The target is an archaeal nucleotidyl transferase of the AbiEii/AbiGii toxin family.

Target sequence: MLTRKQIEKIALKNRVPLFTQERDYVQAVYLSLLYSKTIGLIFKGGTCLRIAYSSPRYSEDLDFNSDLDEDEAYKTLETAAKELEYFGIRAQIRNKRMSRSGFGFALSYMGPLYEGRDITKGMVRIDVSLRGENLSEERVMVRTEYDDVKTFVISAASLDHIFAEKVRALLVRGMARDLYDLWFLLERGVKPDIELINSKLALYDKSYSSEEMSERIAQLEKGWSKDLMPLLGVVIPYEVAAKRVVDGMMTGV

Starting binder: MKKKMTPKEKRESFEYELLDLIWRHASKSRMAIRDGDSLGDGIDQVEKLTREFLFSLKALLEKYRSM

Structure prediction before any mutation:
């Protein structure tokens, strides 16, 4: 396990809160352990953009798709959680929830910042979709800035699929981080695929509307800095992200 | 030789530690509400986290007043 001072040095360099940097470290350790056991979990979401695709935005949750049996997927994730102790990270699984379409739990951990009080414990929520969606996936080699985490290989959702899911997330929940991620993906040259977007939206009985998209984006201005400050060292202006995404959705279609 | 902080460095260090404490409390409180067994359980956890936050905040303020 990295020391508190090592996490402090990295967080200072990256201009993020200590707890944000600790969570990224624990996520990296956990993923290295998880993918040493299986390739049957497809990593996706904002943390996948961070870890696999070099997004500068830190993220909170670990999200996966899988065709594995529910009990096999959960046992693999549980085993990786127990193995955190090999790094000196004690962890507990809490608030397990099961449904037909997947499962999730909170991983509560005592990391480098733990001082014996509950406020110094960290948490990562883990969610697995078992819906059997067709996902394009890539084998991605992950290198981290953490000296005790060796290079490892993951199964990551392709950027086209992550883009489509972020459009859905923006339209359904409407968070500033979802707009930021769409901006990041467009800057990397991802082209919107309206057919794929509509297939993801169909799960919510919706279809893509540029009018609705523009309305949702407009609603994010007031909360922009508040949502992003703990996740980014440098927060781009709302106007830059909003204009790019509105224009990109119109021209890429 | 160990160098003392300049006034600018002291302000920047205080701001960093203060914001880290505030964001940690906010993050833990949000998680307690989202992942608690009930709203009442979540509120009880937030109350405990808030007491710990206030203790840490007081210690942080005293640290920088005494510099």
């Amino acid at each position: 396990m990295l020391t508190r001072k090592q996490i402090e040095k990295i967080a200072l360099k990256n201009r993020v809160p200590l707890f944000t940097q600790e969570r990224d470290y624990v996520q990296a350790v956990y993923l290295s352990l998880l993918y040493s056991k299986t390739i049957g979990l497809i990593f996706k979401g904002g943390t996948c953009l961070r870890i696999a695709y070099s997004s500068p935005r830190y993220s909170e949750d670990l999200d996966f798709n899988s065709d594995l049996d529910e009990d096999e997927a959960y046992k693999t994730l549980e085993t990786a959680a127990k193995e955190l102790e090999y790094f000196g990270i004690r962890a507990q699984i809490r608030n397990k929830r099961m449904s037909r379409s997947g499962f999730g739990f909170a991983l509560s951990y005592m990391g480098p910042l733990y001082e014996g009080r509950d406020i110094t414990k960290g948490m990562v929520r883990i969610d697995v979709s078992l819906r059997g969606e067709n996902l394009s996936e890539e084998r991605v080699m992950v290198r981290t800035e953490y000296d005790d985490v060796k290079t490892f290989v993951i199964s990551a959702a392709s950027l086209d699929h992550i883009f489509a899911e972020k459009v859905r997330a923006l339209l359904v929940r409407g968070m500033a981080r979802d707009l930021y991620d769409l901006w990041f993906l467009l800057e990397r040259g991802v082209k919107p695929d309206i057919e794929l977007i509509n297939s993801k939206l169909a799960l919510y009985d919706k279809s893509y509307s540029s009018e609705e998209m523009s309305e949702r984006i407009a609603q994010l201005e007031k909360g922009w800095s508040k949502d992003l400050m703990p996740l980014l060292g440098v927060v781009i202006p709302y106007e830059v992200a909003a204009k790019r995404v509105v224009d990109g959705m119109m021209t890429g279609v | 030789m160990k160098k003392k902080m300049t006034p600018k460095e002291k302000r920047e260090s205080f701001e960093y530690e203060l914001l880290d404490l505030i964001w940690r409390h906010a993050s833990k409180s949000r998680m307690a509400i989202r992942d608690g067994d009930s709203l009442g359980d979540g509120i009880d956890q937030v109350e405990k986290l808030t007491r710990e936050f206030l203790f840490s905040l007081k210690a942080l303020l005293e640290k920088y007043r005494s510099m």

All structures and binding changes here are computed predictions, not measurements.

## Arg24Met

Arg24Met, in the binder's first helix, ranks about level with the starting design, which remains the baseline. Neither version can be placed on the target with confidence, so there are no contacts to compare.

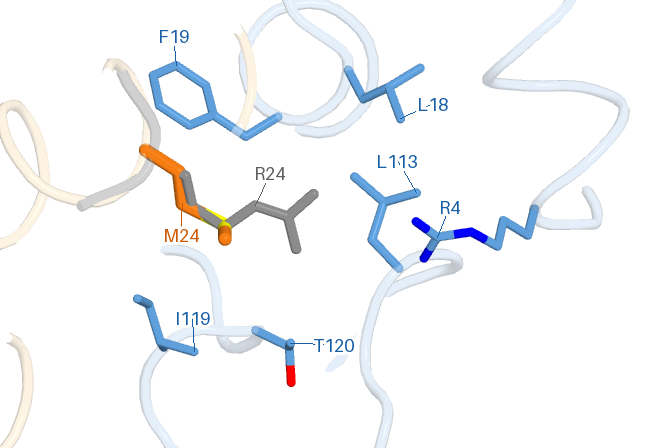
Arg24Met, with the old side chain in gray, the new one in orange, and target residues including Phe19 and Ile119 in blue. Throughout, dashed lines are the polar contacts of just the one model drawn; some don't hold up in repeat predictions, and the text doesn't count them.

## Asp35Asn

Farther along that helix, Asp35Asn underperforms in silico. The substitution removes a negative charge while keeping nearly the same shape, but without a reliable pose the loss cannot be traced to a contact.

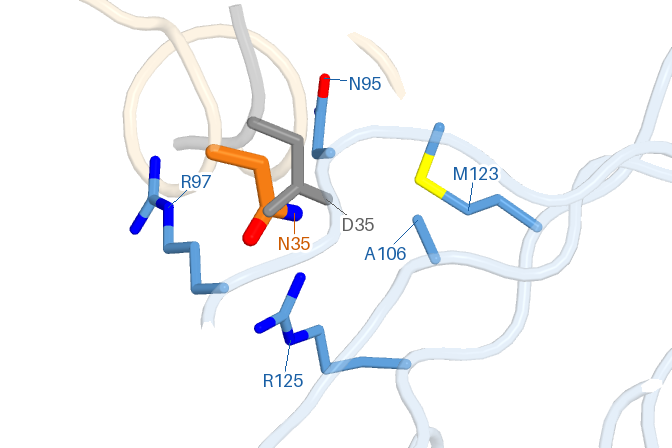
Asp35Asn with the target's Asn95, Arg97 and Arg125.

## Asp35Phe

Asp35Phe puts an aromatic ring at the same position and also ranks worse. The pose is still uncertain, though two very different neutral replacements falling short suggests that the charge matters.

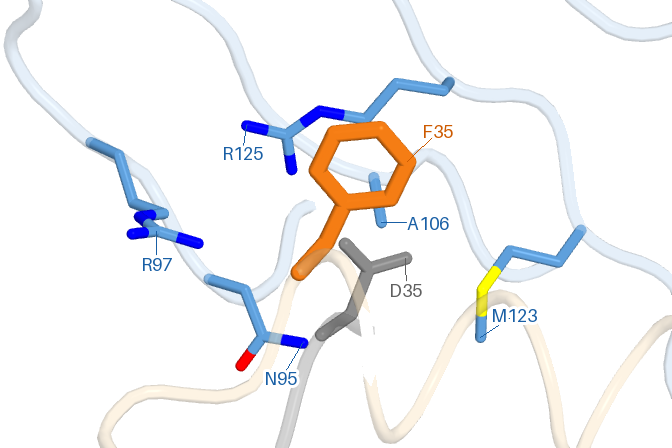
Asp35Phe with the target's Asn95, Met123 and Arg125.

## Trp23Asn

With Trp23Asn, the modelled interaction gets weaker. The first helix trades a broad ring for a small amide, plausibly giving up useful nonpolar surface, but neither version docks clearly enough to tell.

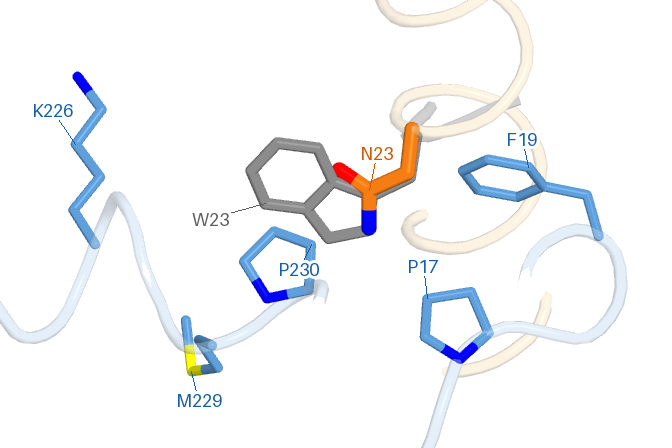
Trp23Asn and target residues Pro17, Phe19, Met229 and Pro230.

## Lys28Met

Lys28Met outperforms the start by a wide margin in silico and becomes the baseline. The binder now has a well-defined pose, in which Met28, on the first helix, rests against the target's loop residue Lys121. A lysine here would probably face repulsion from that positive charge, whereas neutral methionine can lie along the hydrocarbon part of the target's side chain.

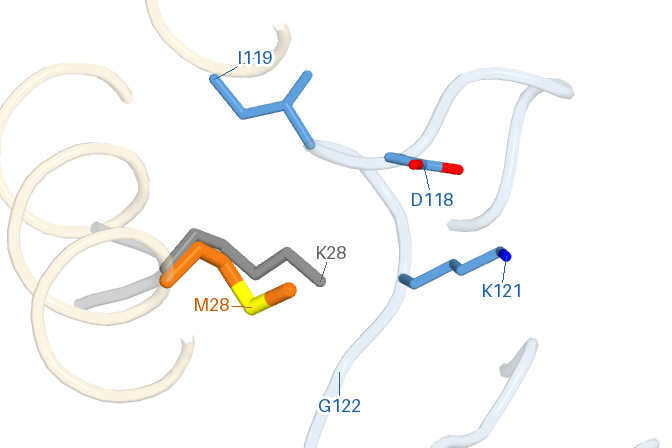
Lys28Met beside the target's Ile119 and Lys121.

## Tyr16Glu

The Tyr16Glu mutant ranks far worse. Tyr16, early in the first helix, packs against the target's Leu12 and Leu18 and hydrogen-bonds to the backbone of its Val16. With glutamate, the pose becomes uncertain again. A charged group seems a poor substitute for a ring on this greasy patch.

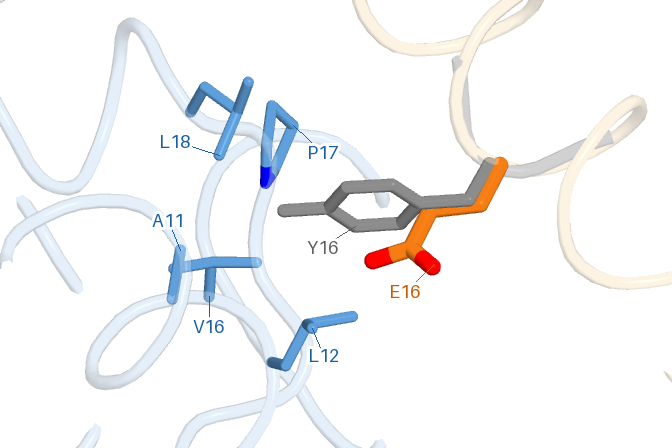
Tyr16Glu laid onto the baseline's pose, with target residues Leu12, Val16 and Leu18.

## Trp23Ala

Trp23Ala weakens the modelled interaction. The tryptophan spans the target's Pro17, Phe19, Met229 and Pro230, while alanine reaches only Phe19. Binder Gln45 also loses its hydrogen bond to target Asp118. Together with the asparagine mutant, this suggests that position 23 needs a large nonpolar surface.

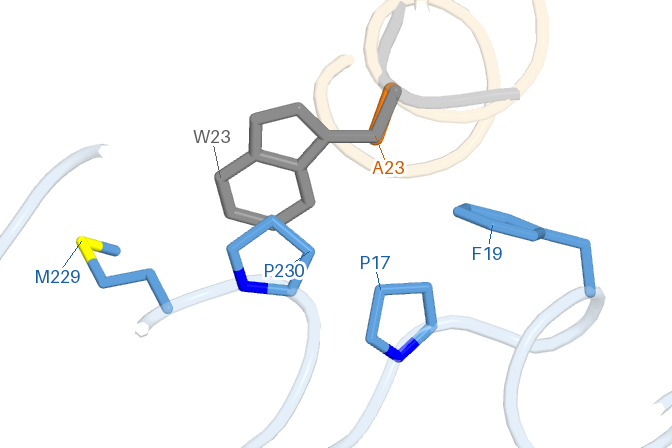
Trp23Ala among the target's Pro17, Phe19, Met229 and Pro230.

## Arg24Val

Arg24Val underperforms badly in silico. In the baseline, Arg24 lies against the target's Phe19 and Ile119, and with valine no dependable pose remains. Methionine made little difference here earlier, albeit in a poorly docked design, so reach may matter more than charge. Valine is both short and less comfortable in a helix.

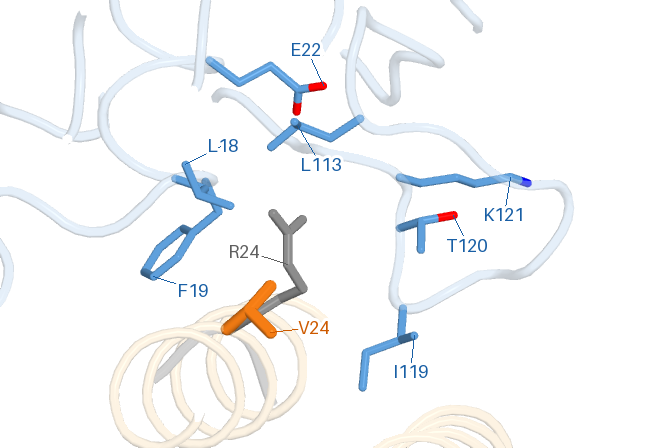
Arg24Val with target residues Phe19, Glu22 and Ile119.

## Ser56Met

On the binder's second helix, Ser56Met strengthens the modelled interaction and is carried forward. Serine's hydrogen bond to target Arg117 gives way to packing against both Arg117 and Thr120, so the longer side chain covers more of this loop.

The gain may partly arise elsewhere. Binder Arg24 adds a salt bridge to the target's Glu22, a hydrogen bond to its Ile119 backbone and contact with its Thr120, although binder Tyr16 loses touch with target Leu12.

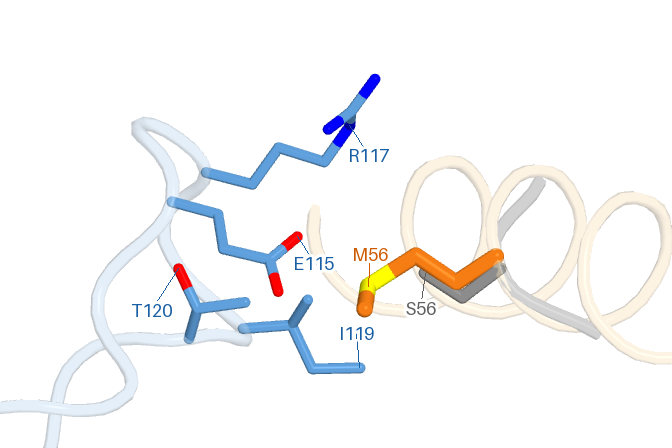
Ser56Met beside the target's Arg117 and Thr120.

## Asp20Glu

Asp20Glu lengthens a first-helix side chain by one carbon and ranks worse. Both acids touch the target's Pro17 and Leu18 and hydrogen-bond to the backbone of its Leu18 and Phe19. The losses are nearby: binder Tyr16 lets go of target Val16 and Leu18, and binder Arg24 loses its salt bridge to target Glu22. Accommodating the extra length probably nudges the helix out of position.

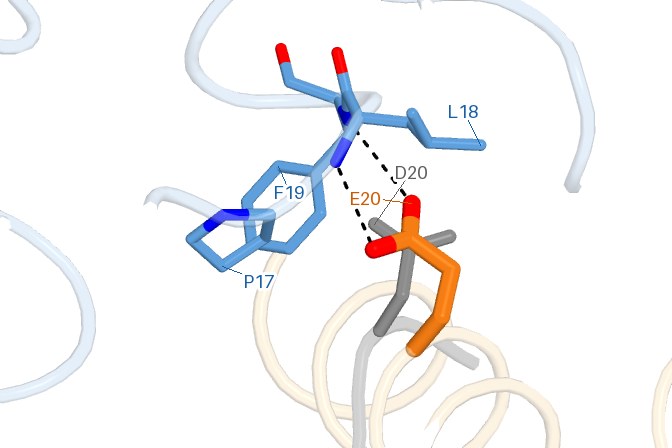
Asp20Glu with the target's Pro17, Leu18 and Phe19.

## Met31Glu

Met31Glu leaves the ranking essentially unchanged and is not kept. Either side chain reaches from the first helix to Met123 on a target strand, so this contact appears tolerant. Binder Arg24 loses its links to target Glu22, Thr120 and the Ile119 backbone, with no evident net cost.

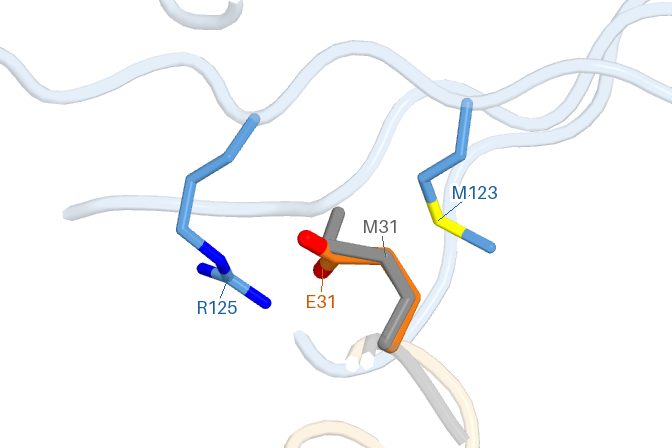
Met31Glu near target residues Met123 and Arg125.

## Phe55Glu

Phe55Glu, in the second helix, outperforms the baseline in silico and replaces it. Where phenylalanine leaned on the target's Arg117, glutamate forms a salt bridge with it. The benefit could come from pairing the charges or from removing a bulky ring from a polar spot. It comes despite the loss of two links, binder Arg24 to target Glu22 and binder Gln45 to target Asp118.

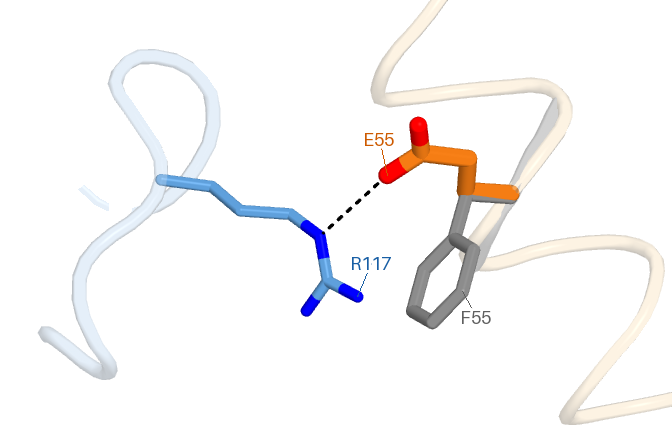
Phe55Glu beside the target's Arg117.

## Met28Trp

The modelled interaction gets much weaker with Met28Trp. Methionine touches only the target's Lys121, while tryptophan also reaches its Ile119, Gly122 and Met123 and hydrogen-bonds to the Lys121 backbone. These added contacts do not explain the drop. The rigid ring may simply be too bulky to sit here without strain.

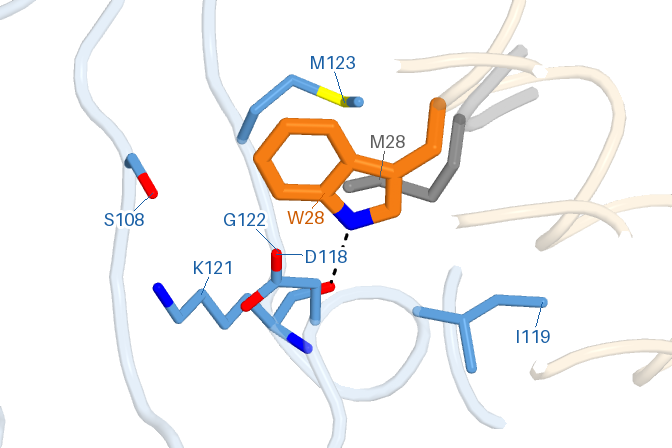
Met28Trp among target residues Ile119, Lys121, Gly122 and Met123.

## Glu52Asn

Glu52Asn ranks worse than the baseline. From the second helix, Glu52 lies along the target's Arg117, Asp118 and Ile119 and hydrogen-bonds to the backbone of the latter two. Asparagine removes the negative charge close to Asp118 but loses those bonds and the packing on that residue, probably because it is too short. New links from binder Arg24 to target Glu22 and the Thr120 backbone do not compensate.

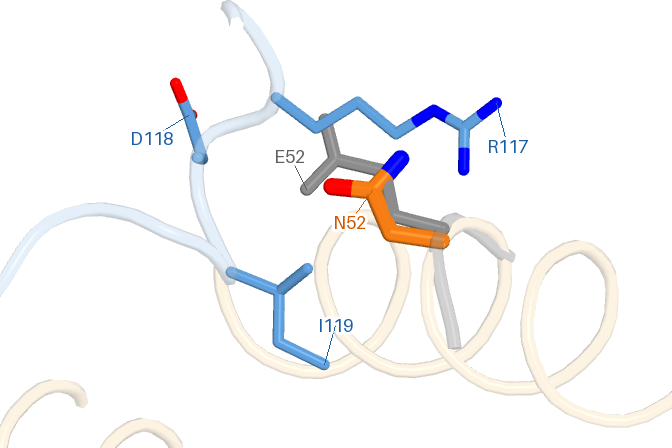
Glu52Asn with the target's Arg117, Asp118 and Ile119.

## Asp20Ser

In silico, Asp20Ser underperforms. Serine keeps only the contact with target Pro17, giving up the packing on Leu18 and the backbone hydrogen bonds to Leu18 and Phe19, although binder Gln45 regains its bond to target Asp118. With glutamate apparently too long and serine missing the bonds, aspartate looks well matched to this stretch of backbone.

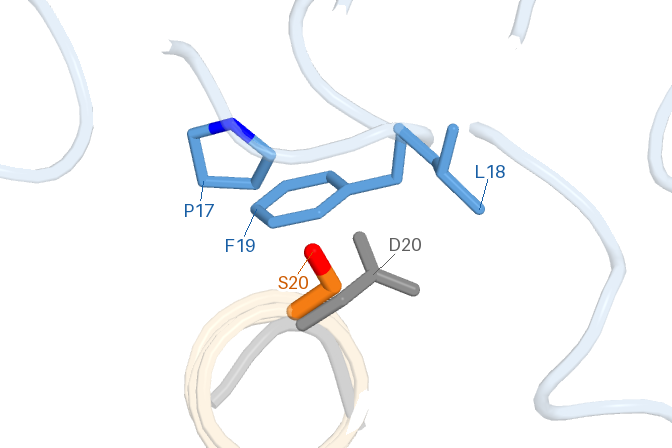
Asp20Ser beside target residues Pro17, Leu18 and Phe19.

## Glu52Gln

Glu52Gln keeps the length but drops the charge, and the modelled interaction weakens. Glutamine preserves the backbone hydrogen bonds to the target's Asp118 and Ile119, and binder Gln45 bonds to Asp118 again. Only the packing of position 52 on Asp118 is lost, so the contacts offer little explanation. A carboxylate may be a better partner for these backbone NH groups than either amide, even with another acid close by.

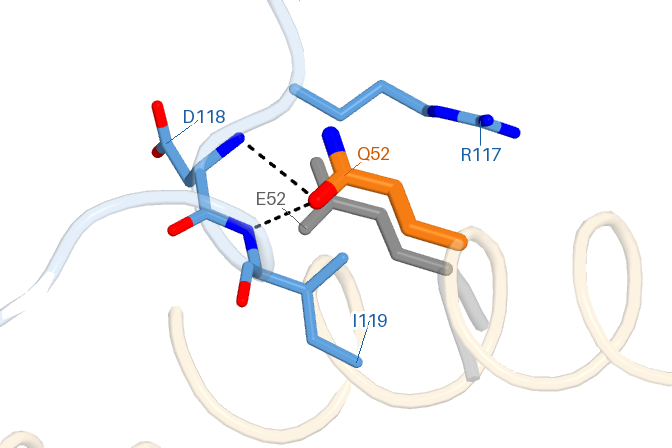
Glu52Gln alongside the target's Arg117, Asp118 and Ile119.

## Ser27Phe

The Ser27Phe mutant ranks better and becomes the baseline. Serine, in the first helix, touches only the target's Phe19. Phenylalanine keeps that contact and extends to target Glu60, plausibly filling spare room next to another aromatic ring. The hydrogen bond from binder Gln45 to target Asp118 also returns.

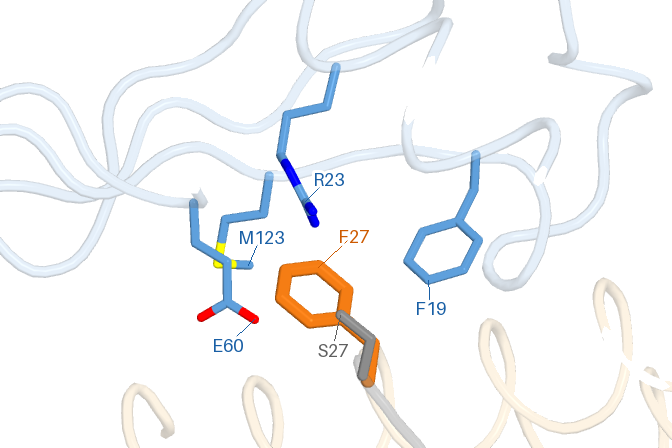
Ser27Phe with target residues Phe19, Arg23 and Glu60.

## Glu55Val

Glu55Val makes no appreciable difference to the ranking, so glutamate stays. Valine gives up the salt bridge and only grazes the target's Arg117. That suggests the bridge is dispensable, and that Phe55Glu may have helped mainly by removing the ring.

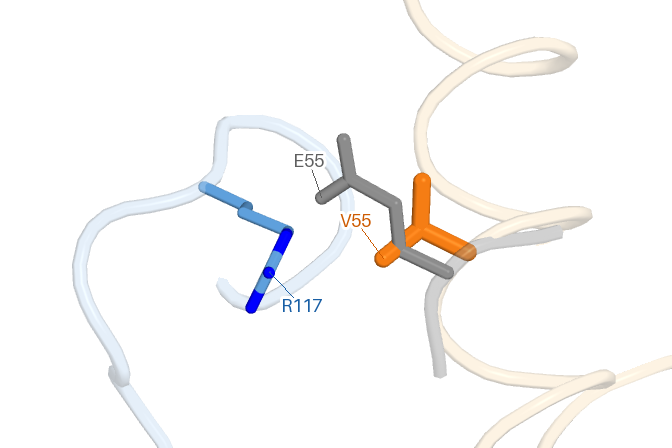
Glu55Val near the target's Arg117.

## What the predictions favor

The best design combines Lys28Met, Ser56Met, Phe55Glu and Ser27Phe. It ranks far better than the start and has a confidently predicted interface.

Final binder: MKKKMTPKEKRESFEYELLDLIWRHAFMSRMAIRDGDSLGDGIDQVEKLTREFLEMLKALLEKYRSM

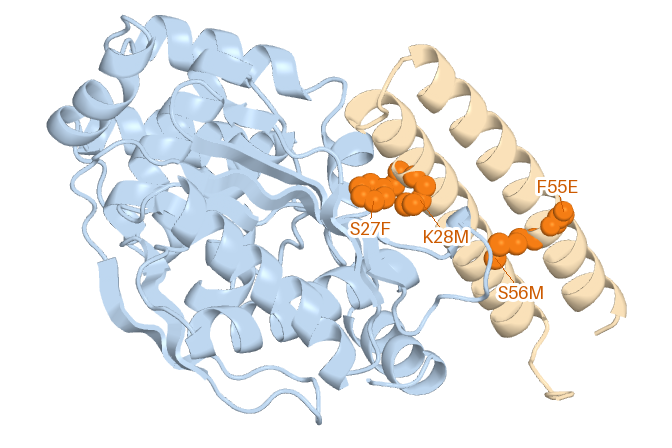
The final complex, with the target in pale blue, the binder in pale orange, and side chains that differ from the start as orange spheres.

On the binder's first helix, the predictions favor aromatic rings over the target's nonpolar surface: Tyr16 against its Leu12 and Leu18, Trp23 across its Pro17, Phe19, Met229 and Pro230, and Phe27 beside its Phe19. Among these rings, binder position 20 does best with aspartate bonded to the target backbone, and position 24 with a long side chain. Position 28, the site of the largest predicted gain, prefers flexible, neutral methionine. Binder Arg30 and Asp35 add salt bridges to target Glu60 and Arg125 respectively, though Arg30 is untested.

The second helix holds the target loop from Arg117 to Thr120. Here the predictions favor glutamate at binder position 52 for backbone hydrogen bonds and methionine at 56 for packing. Binder positions 31 and 55 look more forgiving, accepting methionine or glutamate at the former and glutamate or valine at the latter.

The choices to avoid in the binder are lysine or tryptophan at 28, an acid at 16, valine at 24, small residues at 23 and phenylalanine at 55. The acids at 20, 35 and 52 are best left alone, since even conservative substitutions there weaken the modelled interaction.